# Side-chain edits in a minibinder against a family 2 glycosyltransferase

The target was a glycosyltransferase family 2 protein from Pseudomonadota.

Target sequence: MVNNKYQDLWLVVAAYNEDQVILDVLKNVLQHFPNVVVVDDGSTDNTISDICLTSAYCIPHPINLGQGAALKTGIDFALSKGAKYISTFDADGQHSIDDVKAMYTLISKEDTDVILGSRFLGKAVGITKFRRVFLKAAALFTGVTSGVWLTDAHNGLRMFNDKAAYLMDIRQNRMSHASEIISLIGINKLRYIEAPVTITYTEYSIAKGQKLSNSVSILIDQFMSKFIR

Starting binder sequence: MTEQEWSEMLETAKILFKNARLLMKMQKEADDNDDDDELKYMVKQYRKQLIELFEEFIEILKNYDEPEVKKLIKVAKMIVKKFKQ

Predicted starting complex, target first:
Amino acid sequence: MVNNKYQDLWLVVAAYNEDQVILDVLKNVLQHFPNVVVVDDGSTDNTISDICLTSAYCIPHPINLGQGAALKTGIDFALSKGAKYISTFDADGQHSIDDVKAMYTLISKEDTDVILGSRFLGKAVGITKFRRVFLKAAALFTGVTSGVWLTDAHNGLRMFNDKAAYLMDIRQNRMSHASEIISLIGINKLRYIEAPVTITYTEYSIAKGQKLSNSVSILIDQFMSKFIR
Amino acid sequence: MTEQEWSEMLETAKILFKNARLLMKMQKEADDNDDDDELKYMVKQYRKQLIELFEEFIEILKNYDEPEVKKLIKVAKMIVKKFKQ
């Protein structure tokens, strides 16, 4: 195995039914980083067989436990292998390899425990107008409730030193894993900085976006009933 | 409006309304604790930023003609008006 400067960095990828993109994502990532663990969160498609075509570690969950549980599994695995730095990296092709490299340089030189990617300090290629407002409102809410003030609270590209990674006890108890990670940073008083990253909204990632079953009228009625009181 | 736009609009409305409820709760807390200058400052900054986000949301919504979108604009404008007073 040829040594490179990223030997102490582990990428953790959570995957669930990603067989349209995961092979290409992993092929690209593994050209640059030797240590990649993919936690398959109970996929029912060809995701596991596609992971197995690569040199990435694959840890299968017996059922879908949620992205937070998959990230926890992968972080714990990387720590058991002696990781000094751990990066979460989404399976959907939105993240830039160059941004991981820049974040690694930064966490290696700076006195910080966590680096969080920000598409608002960097670039958000193909973001919709609604999505932009959503992310700003989510970051505002997170800042008010957690005391951790970020420009981008929902960016999946993160890097932790081993100290911070050990403290990421992600349980998904009625909050998203992204919100829970921010809360853990605040509770444990971890040092954090934001780094500029490029998020690319691909045809695949756009098509996979969440759908709401509720109508506008139901949403308004729910708000107005609490607003009047 | 596309299905994705509809979904994103609803998620955006939900998080904006969640912020609005929190701001109203914190404003009441600040009113009840008139000597807490840190809380009063935080509430003022929160209100300012949230108004800007609601106004940005309204400007996006104005590009659509669906009746449900028009209802959402009315509610969002009511919220902005309340926070500016």
């Amino acid at each position: 195995m040829v040594n490179n400067k990223y030997q102490d960095l582990w990428l953790v990828v959570a995957a669930y039914n990603e067989d349209q993109v995961i092979l290409d994502v992993l092929k690209n990532v593994l050209q640059h980083f030797p240590n990649v663990v993919v936690v398959d969160d109970g996929s029912t498609d060809n995701t596991i067989s596609d992971i197995c075509l690569t040199s990435a570690y694959c840890i299968p969950h017996p059922i879908n436990l949620g992205q937070g549980a998959a990230l926890k599994t992968g972080i714990d695995f990387a720590l058991s292998k002696g990781a000094k730095y751990i990066s979460t990296f989404d399976a959907d092709g939105q993240h830039s390899i160059d941004d991981v490299k820049a974040m690694y340089t930064l966490i290696s030189k700076e006195d910080t425990d966590v680096i969080l990617g920000s598409r608002f300090l960097g670039k958000a290629v193909g973001i919709t107008k609604f999505r932009r407002v959503f992310l700003k409102a989510a970051a505002l809410f997170t800042g008010v409730t957690s005391g951790v003030w970020l420009t981008d609270a929902h960016n999946g590209l993160r890097m932790f030193n081993d100290k911070a990674a050990y403290l990421m006890d992600i349980r998904q108890n009625r909050m998203s894993h992204a919100s829970e990670i921010i809360s853990l940073i605040g509770i444990n008083k971890l040092r954090y900085i934001e780094a500029p990253v490029t998020i690319t909204y691909t045809e695949y990632s756009i098509a996979k976006g969440q759908k709401l079953s509720n109508s506008v009228s139901i949403l308004i009625d729910q708000f107005m009933s609490k607003f009047i009181r | 409006m596309t299905e994705q736009e509809w979904s994103e609009m609803l998620e955006t409305a939900k998080i904006l309304f969640k912020n609005a409820r929190l701001l109203m709760k914190m404003q009441k807390e600040a009113d009840d604790n008139d000597d807490d200058d840190e809380l009063k400052y935080m509430v003022k900054q929160y209100r300012k930023q949230l108004i800007e986000l609601f106004e940005e949301f309204i400007e996006i919504l104005k590009n659509y003609d669906e009746p449900e979108v028009k209802k959402l604009i009315k509610v969002a404008k009511m919220i902005v008006k309340k926070f500016k007073q």

Every structure here was predicted, and every verdict on binding was computed from those models rather than measured.

## 1. Positions 3, 10, 17 and 56

Changing E to R at position 3, L to M at 10, F to W at 17 and E to K at 56 gave a poorer predicted binder than the starting design, which remained the baseline. Binder M10 traded target L212 and S215 for S213, N214 and L219, while binder W17 exchanged target L219 for K226. The charge reversal at 56 removed a salt bridge to target K136, a plausible cost.

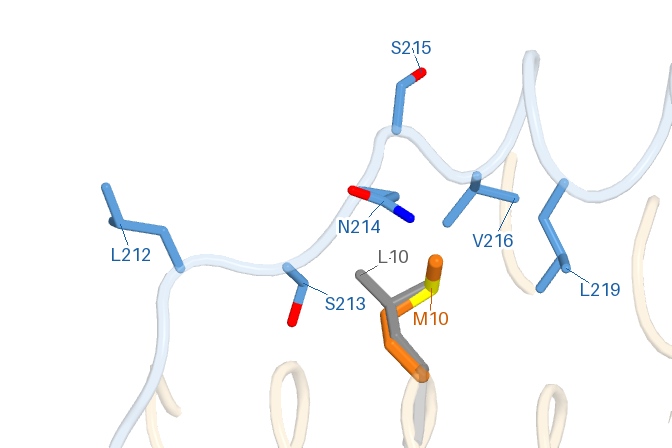
L to M at position 10 near target L212 through V216 and L219, with the old side chain gray, the new one orange and the target blue. Throughout, dashed lines are the polar contacts of just the one model drawn; the text goes by what most predictions agree on, which may be fewer bonds.

## 2. Positions 5, 16 and 21

With E to K at position 5, L to Q at 16 and R to W at 21, the mutant ranked lower than the baseline. Binder L16 had rested against target A137, which the polar glutamine only grazed. Tryptophan at 21 removed a like-charge pairing with target K226 but moved from target F223 to F227. Lost nonpolar contact may have outweighed the electrostatic relief.

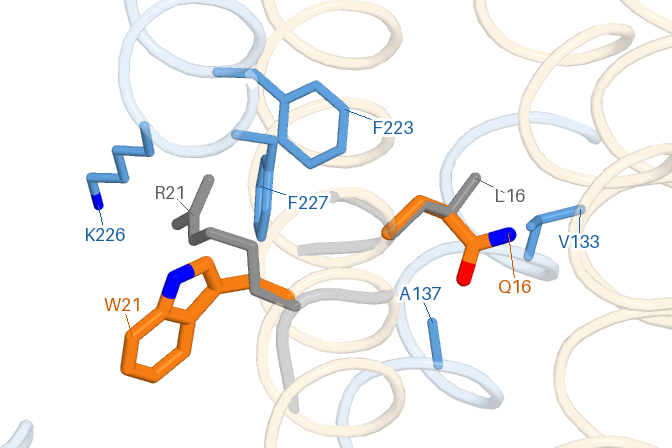
R to W at position 21 and L to Q at 16, with target A137, F223, K226 and F227.

## 3. Positions 50, 56 and 71

Together, L to E at position 50, E to L at 56 and K to P at 71 were predicted to weaken binding greatly. The new residues at 50 and 71 scarcely reached their former partners, target L140 and I220. Leucine at 56 kept target V133 but could not pair with K136. Proline, lacking a backbone NH, may also have disturbed the binder's third helix.

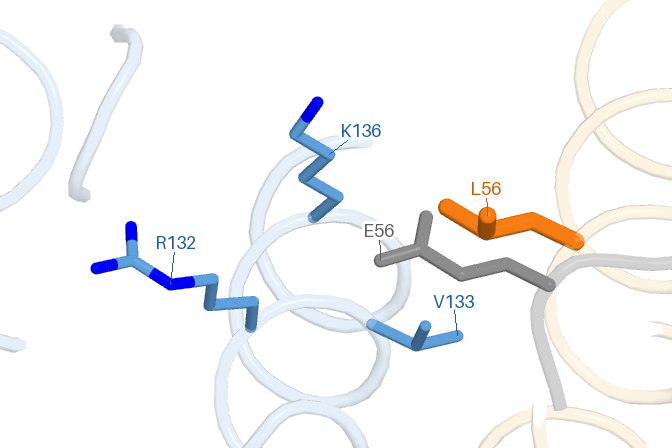
E to L at position 56, with target R132, V133 and K136.

## 4. Positions 9, 19, 46 and 49

The mutant carrying M to N at position 9, N to Y at 19, Y to F at 46 and Q to Y at 49 scored below the baseline. Binder Y19 kept the hydrogen bond to target A137's backbone and added L140 and I220, while binder Y49 reached target W149. However, the pose shifted, and the start of the first helix lost target I206 and V216. The added bulk may have unseated the binder.

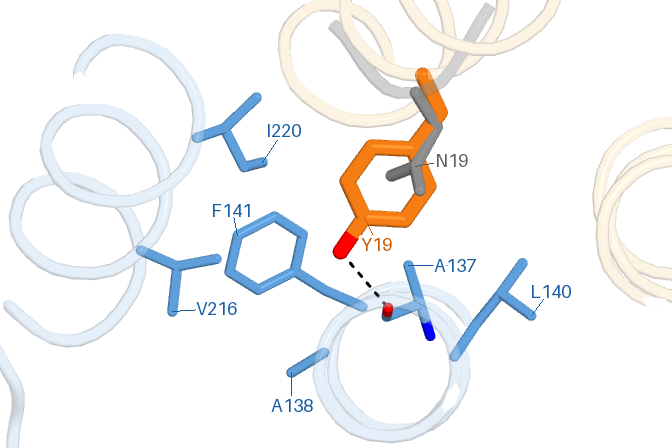
N to Y at position 19, with the old binder laid onto the new pose, near target A137, L140, F141 and I220.

## 5. Positions 49, 56 and 64

Substituting Q to L at position 49, E to M at 56 and Y to L at 64 produced a far poorer predicted binder. The original residues had met target L140, V133 with K136, and F130, respectively. The mutant could not be placed reliably on the target, so no new contacts could explain the result.

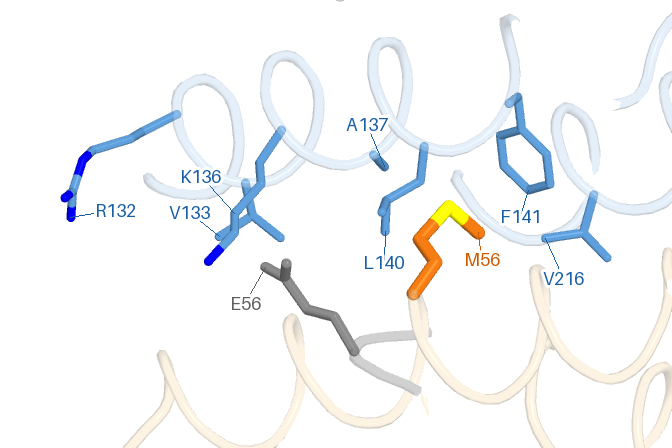
E to M at position 56, with target residues including R132, V133 and K136.

## 6. Positions 5, 56 and 82

The edits E to V at position 5, E to F at 56 and K to W at 82 were jointly expected to hurt. Binder V5 made fuller contact with target F130, but binder F56 gave up the salt bridge to target K136. Tryptophan at 82 found no stable partner, whereas lysine had lain against target F227.

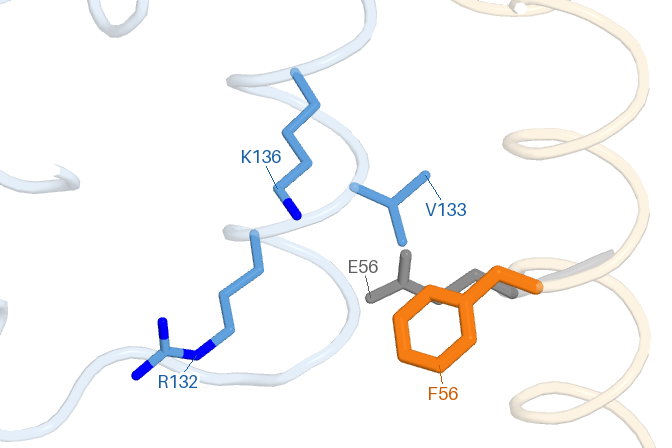
E to F at position 56, beside target R132, V133 and K136.

## 7. Positions 3, 10 and 63

Combining E to Q at position 3, L to Q at 10 and N to E at 63 made a better predicted binder, which became the baseline. Binder L10 had touched target L212, S215 and V216; glutamine instead met S213 and hydrogen-bonded to the backbone of N214. Such a polar loop offers partners that leucine cannot use. Binder E63 formed a new salt bridge with target K129, while binder Q3 only brushed target Q210. Either new polar link could have contributed.

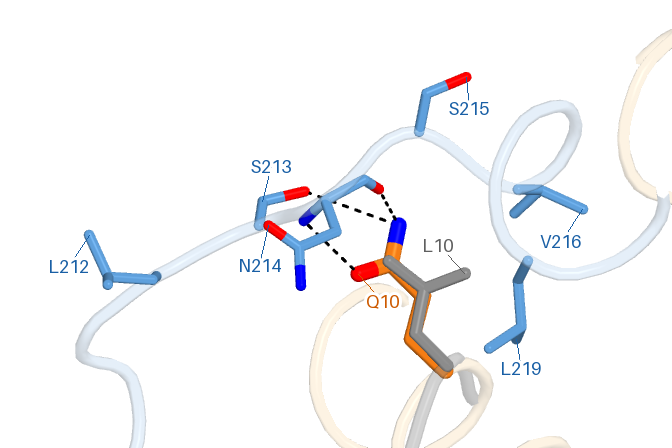
L to Q at position 10, with target L212 through V216 and L219.

## 8. Positions 4, 14, 24 and 68

Adding Q to R at position 4, K to E at 14, M to Q at 24 and E to D at 68 was predicted to strengthen binding further, and all four edits entered the baseline. Binder R4 kept target I206, reached T128 and hydrogen-bonded to the backbone of G126. Binder Q24 kept target F227 and bonded to the backbone of I228. Unedited binder E11 also gained a salt bridge with target R131.

Binder E14 still lay against target L219, and the shorter binder D68 touched target V216 without glutamate's backbone hydrogen bond. The new polar links near both ends of the first helix probably outweighed that loss.

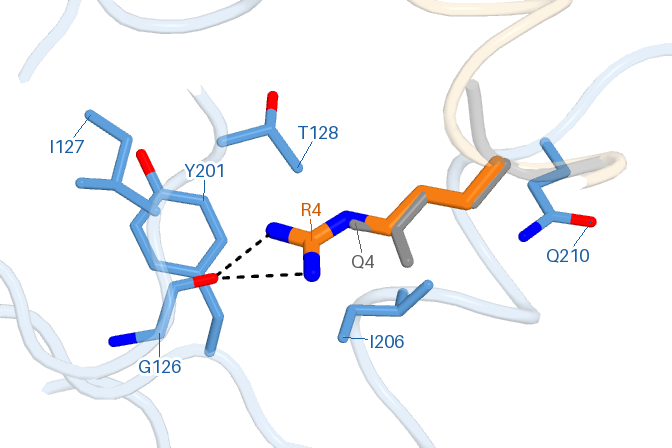
Q to R at position 4, near target G126, T128 and I206.

## 9. Positions 12, 18 and 82

A mutant with T to I at position 12, K to M at 18 and K to E at 82 ranked much lower than this baseline. Isoleucine retained target V133 and F134 but lacked the hydroxyl that had bonded to the backbone of F130. Binder E82 lost target R229 and most of its contact with F227, and binder R4 let go of target G126. Binder M18 kept target F141, so the other changes seemed likelier causes.

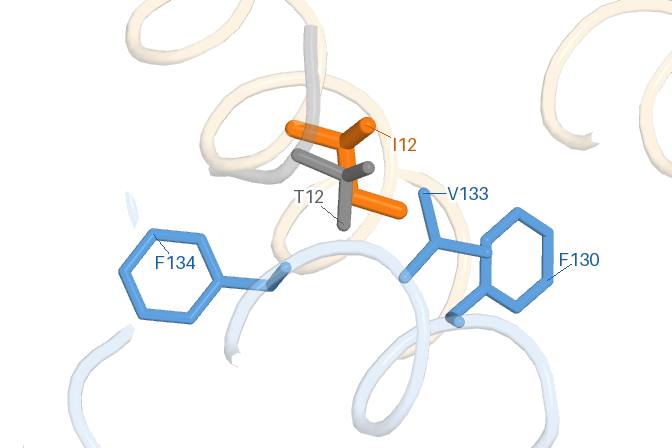
T to I at position 12, with target F130, V133 and F134.

## 10. Positions 3, 24 and 46

After Q to K at position 3, Q to K at 24 and Y to M at 46, the mutant scored level with the baseline and was not adopted. Binder K24 bonded to the backbone of target F227, I228 and R229, and binder M46 covered target L140 and V144 as tyrosine had. Position 3 stayed peripheral. The substitutes apparently filled the same roles.

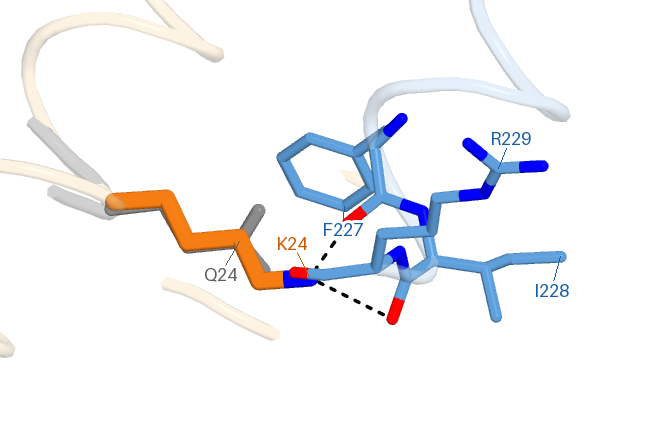
Q to K at position 24, with target F227, I228 and R229.

## 11. Positions 8, 20 and 46

The combination of E to L at position 8, A to P at 20 and Y to F at 46 was expected to hurt severely. Leucine gained target F130 but lost the hydrogen bond to T128, and binder R4 again left target G126. Binder F46 kept tyrosine's partners. Although binder P20 touched target F223 and F227, proline probably strained the main binding helix.

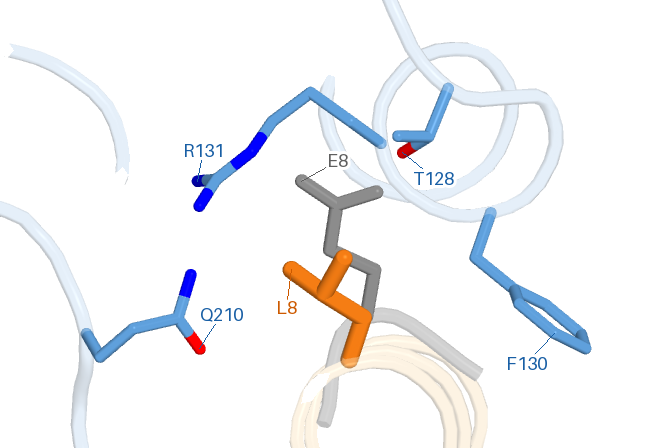
E to L at position 8, near target T128, F130 and R131.

## 12. Positions 4, 11 and 20

Predicted binding weakened with R to M at position 4, E to L at 11 and A to G at 20. The nonpolar replacements at 4 and 11 kept target I206 and F134 but surrendered the hydrogen bond to G126 and the salt bridge to R131. Binder E8 took over target R131, apparently without making up the loss. Glycine at 20 lost target F223 and may have loosened the helix.

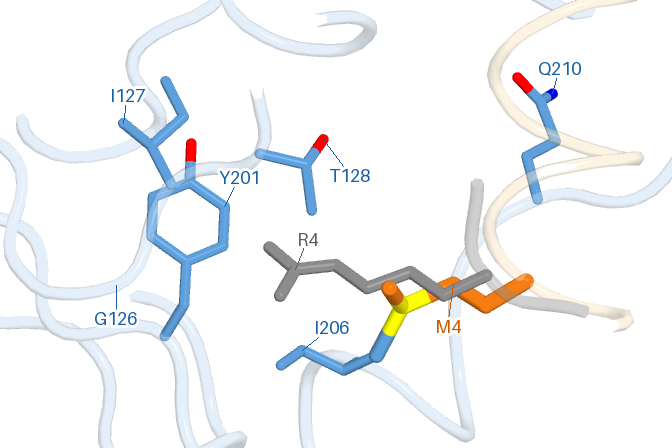
R to M at position 4, near target G126, T128 and I206.

## 13. Positions 18, 53 and 75

Introducing K to H at position 18, L to H at 53 and V to A at 75 left the mutant ranked lower. Binder H18 hardly met target F141, binder H53 exchanged target A137 for L140, and the smaller binder A75 kept target I220 but lost F223. These nonpolar surfaces were probably better served by the original aliphatic chains.

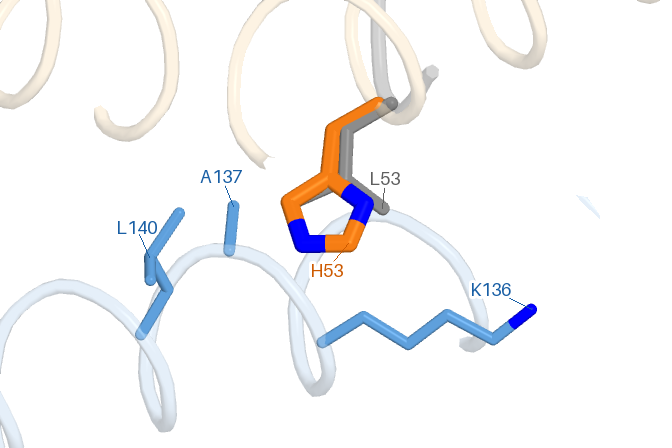
L to H at position 53, with target K136, A137 and L140.

## 14. Positions 8, 10 and 56

A poorer predicted binder resulted from E to D at position 8, Q to N at 10 and E to V at 56. Aspartate kept the hydrogen bond to target T128 and added a salt bridge with R131. The shorter amide at 10 bonded to target S213 instead of the N214 backbone. Valine at 56 lost target K136 and barely reached V133, a possible cost consistent with the earlier edits there.

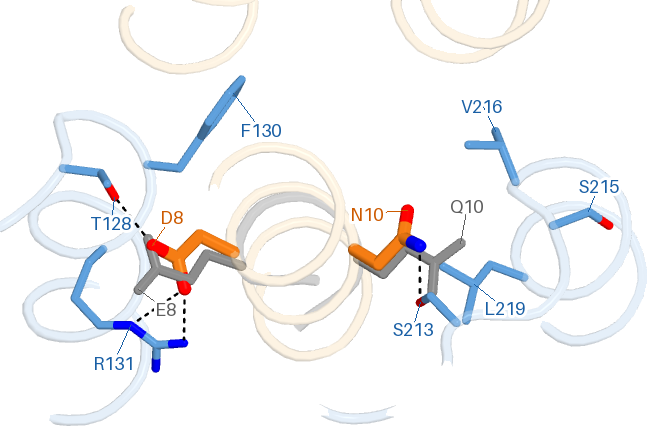
Q to N at position 10 and E to D at 8, with target T128, R131, S213 and L219.

## 15. Positions 17, 21, 61 and 78

The set F to M at position 17, R to A at 21, L to F at 61 and M to F at 78 ranked about even, and the baseline stood. Binder M17 kept target F223 and traded L219 for F227, while binder A21 lost target F223. The phenylalanines at 61 and 78 retained target F130 and M224, respectively, though the latter gave up F227. This hydrophobic surface seemed to tolerate some redistribution of bulk.

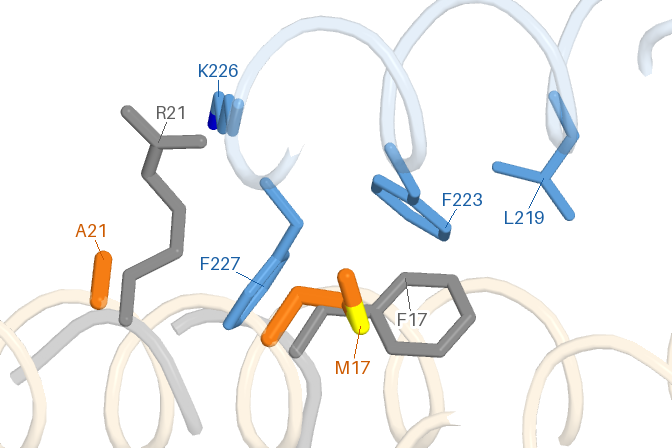
F to M at position 17 and R to A at 21, with target L219, F223, K226 and F227.

## 16. Positions 9, 71 and 82

With M to V at position 9, K to L at 71 and K to F at 82, the mutant scored far below the baseline. Valine still touched target F130. Binder K71 had hydrogen-bonded to target S217 and binder K82 had lain against target F227 and R229, but neither replacement held a lasting contact. Binder Q24 also lost target I228. The reach and polar tips of the lysines may have mattered.

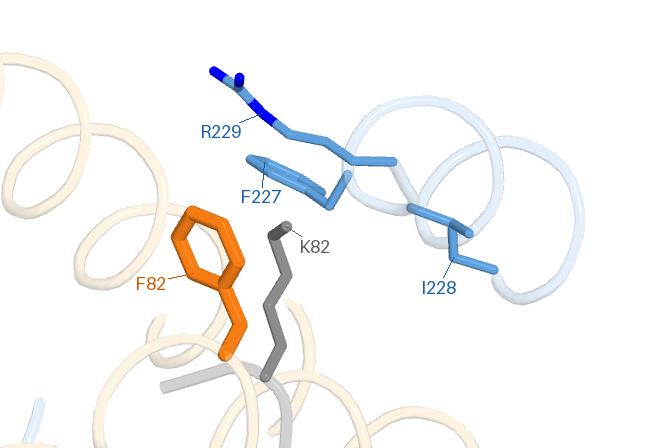
K to F at position 82, with target F227, I228 and R229.

## 17. Positions 11, 50 and 57

Making E to Q at position 11, L to W at 50 and F to Q at 57 was predicted to weaken binding sharply. Binder Q11 reduced the salt bridge with target R131 to a hydrogen bond, although it also bonded to the backbone of G209. Binder W50, despite its size, only grazed target L140. Binder Q57 still met target F130 but offered it no aromatic ring. Poorer hydrophobic fit and the lost charge pair were both plausible causes.

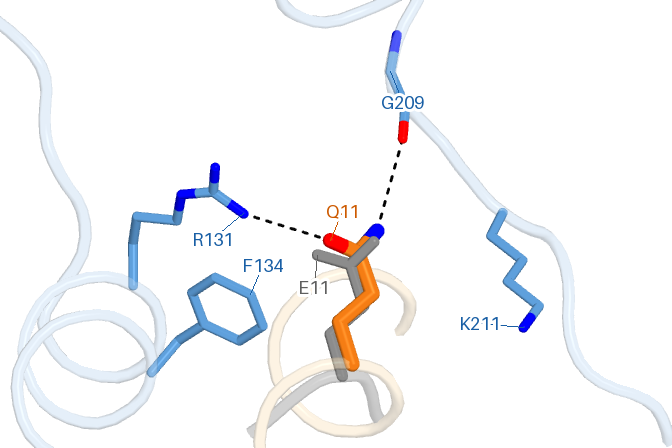
E to Q at position 11, with target R131, F134, G209 and K211.

## What the predictions favor

The best design was mutant 8, which also carried the edits of mutant 7. It ranked far higher than the starting design and had a confidently predicted interface.

Final binder sequence: MTQREWSEMQETAEILFKNARLLQKMQKEADDNDDDDELKYMVKQYRKQLIELFEEFIEILKEYDEPDVKKLIKVAKMIVKKFKQ

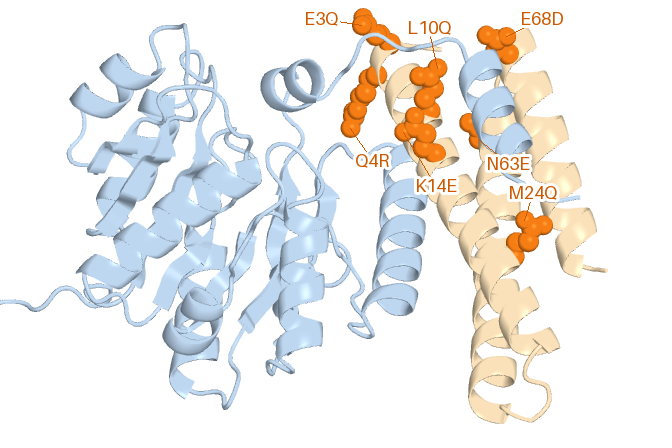
The final complex, with the target pale blue, the binder pale orange and side chains that differ from the start as orange spheres.

Because edits always came in groups, the preferences at single positions were inferences. The predictions favored keeping a broad hydrophobic center: binder M9, F57 and Y64 around target F130; binder I15 and L22 against target F141; binder L50 against target L140; and binder A20, V75 and I79 against target F223. Methionine appeared tolerable at binder positions 17 and 46.

Around that center, the models favored polar side chains able to reach exposed backbone: binder R4 to target G126, Q10 to target N214, T12 to target F130, and Q or K at 24 to target I228. They also favored acids at binder positions 11, 56 and 63, facing target R131, K136 and K129, and lysines at 71 and 82. Every mutant that replaced binder E56 or K82 ranked lower.

The changes to avoid, as predicted, were proline or glycine within the binding helices, charged or very bulky residues at position 50, and nonpolar replacements that gave up a hydrogen bond or salt bridge.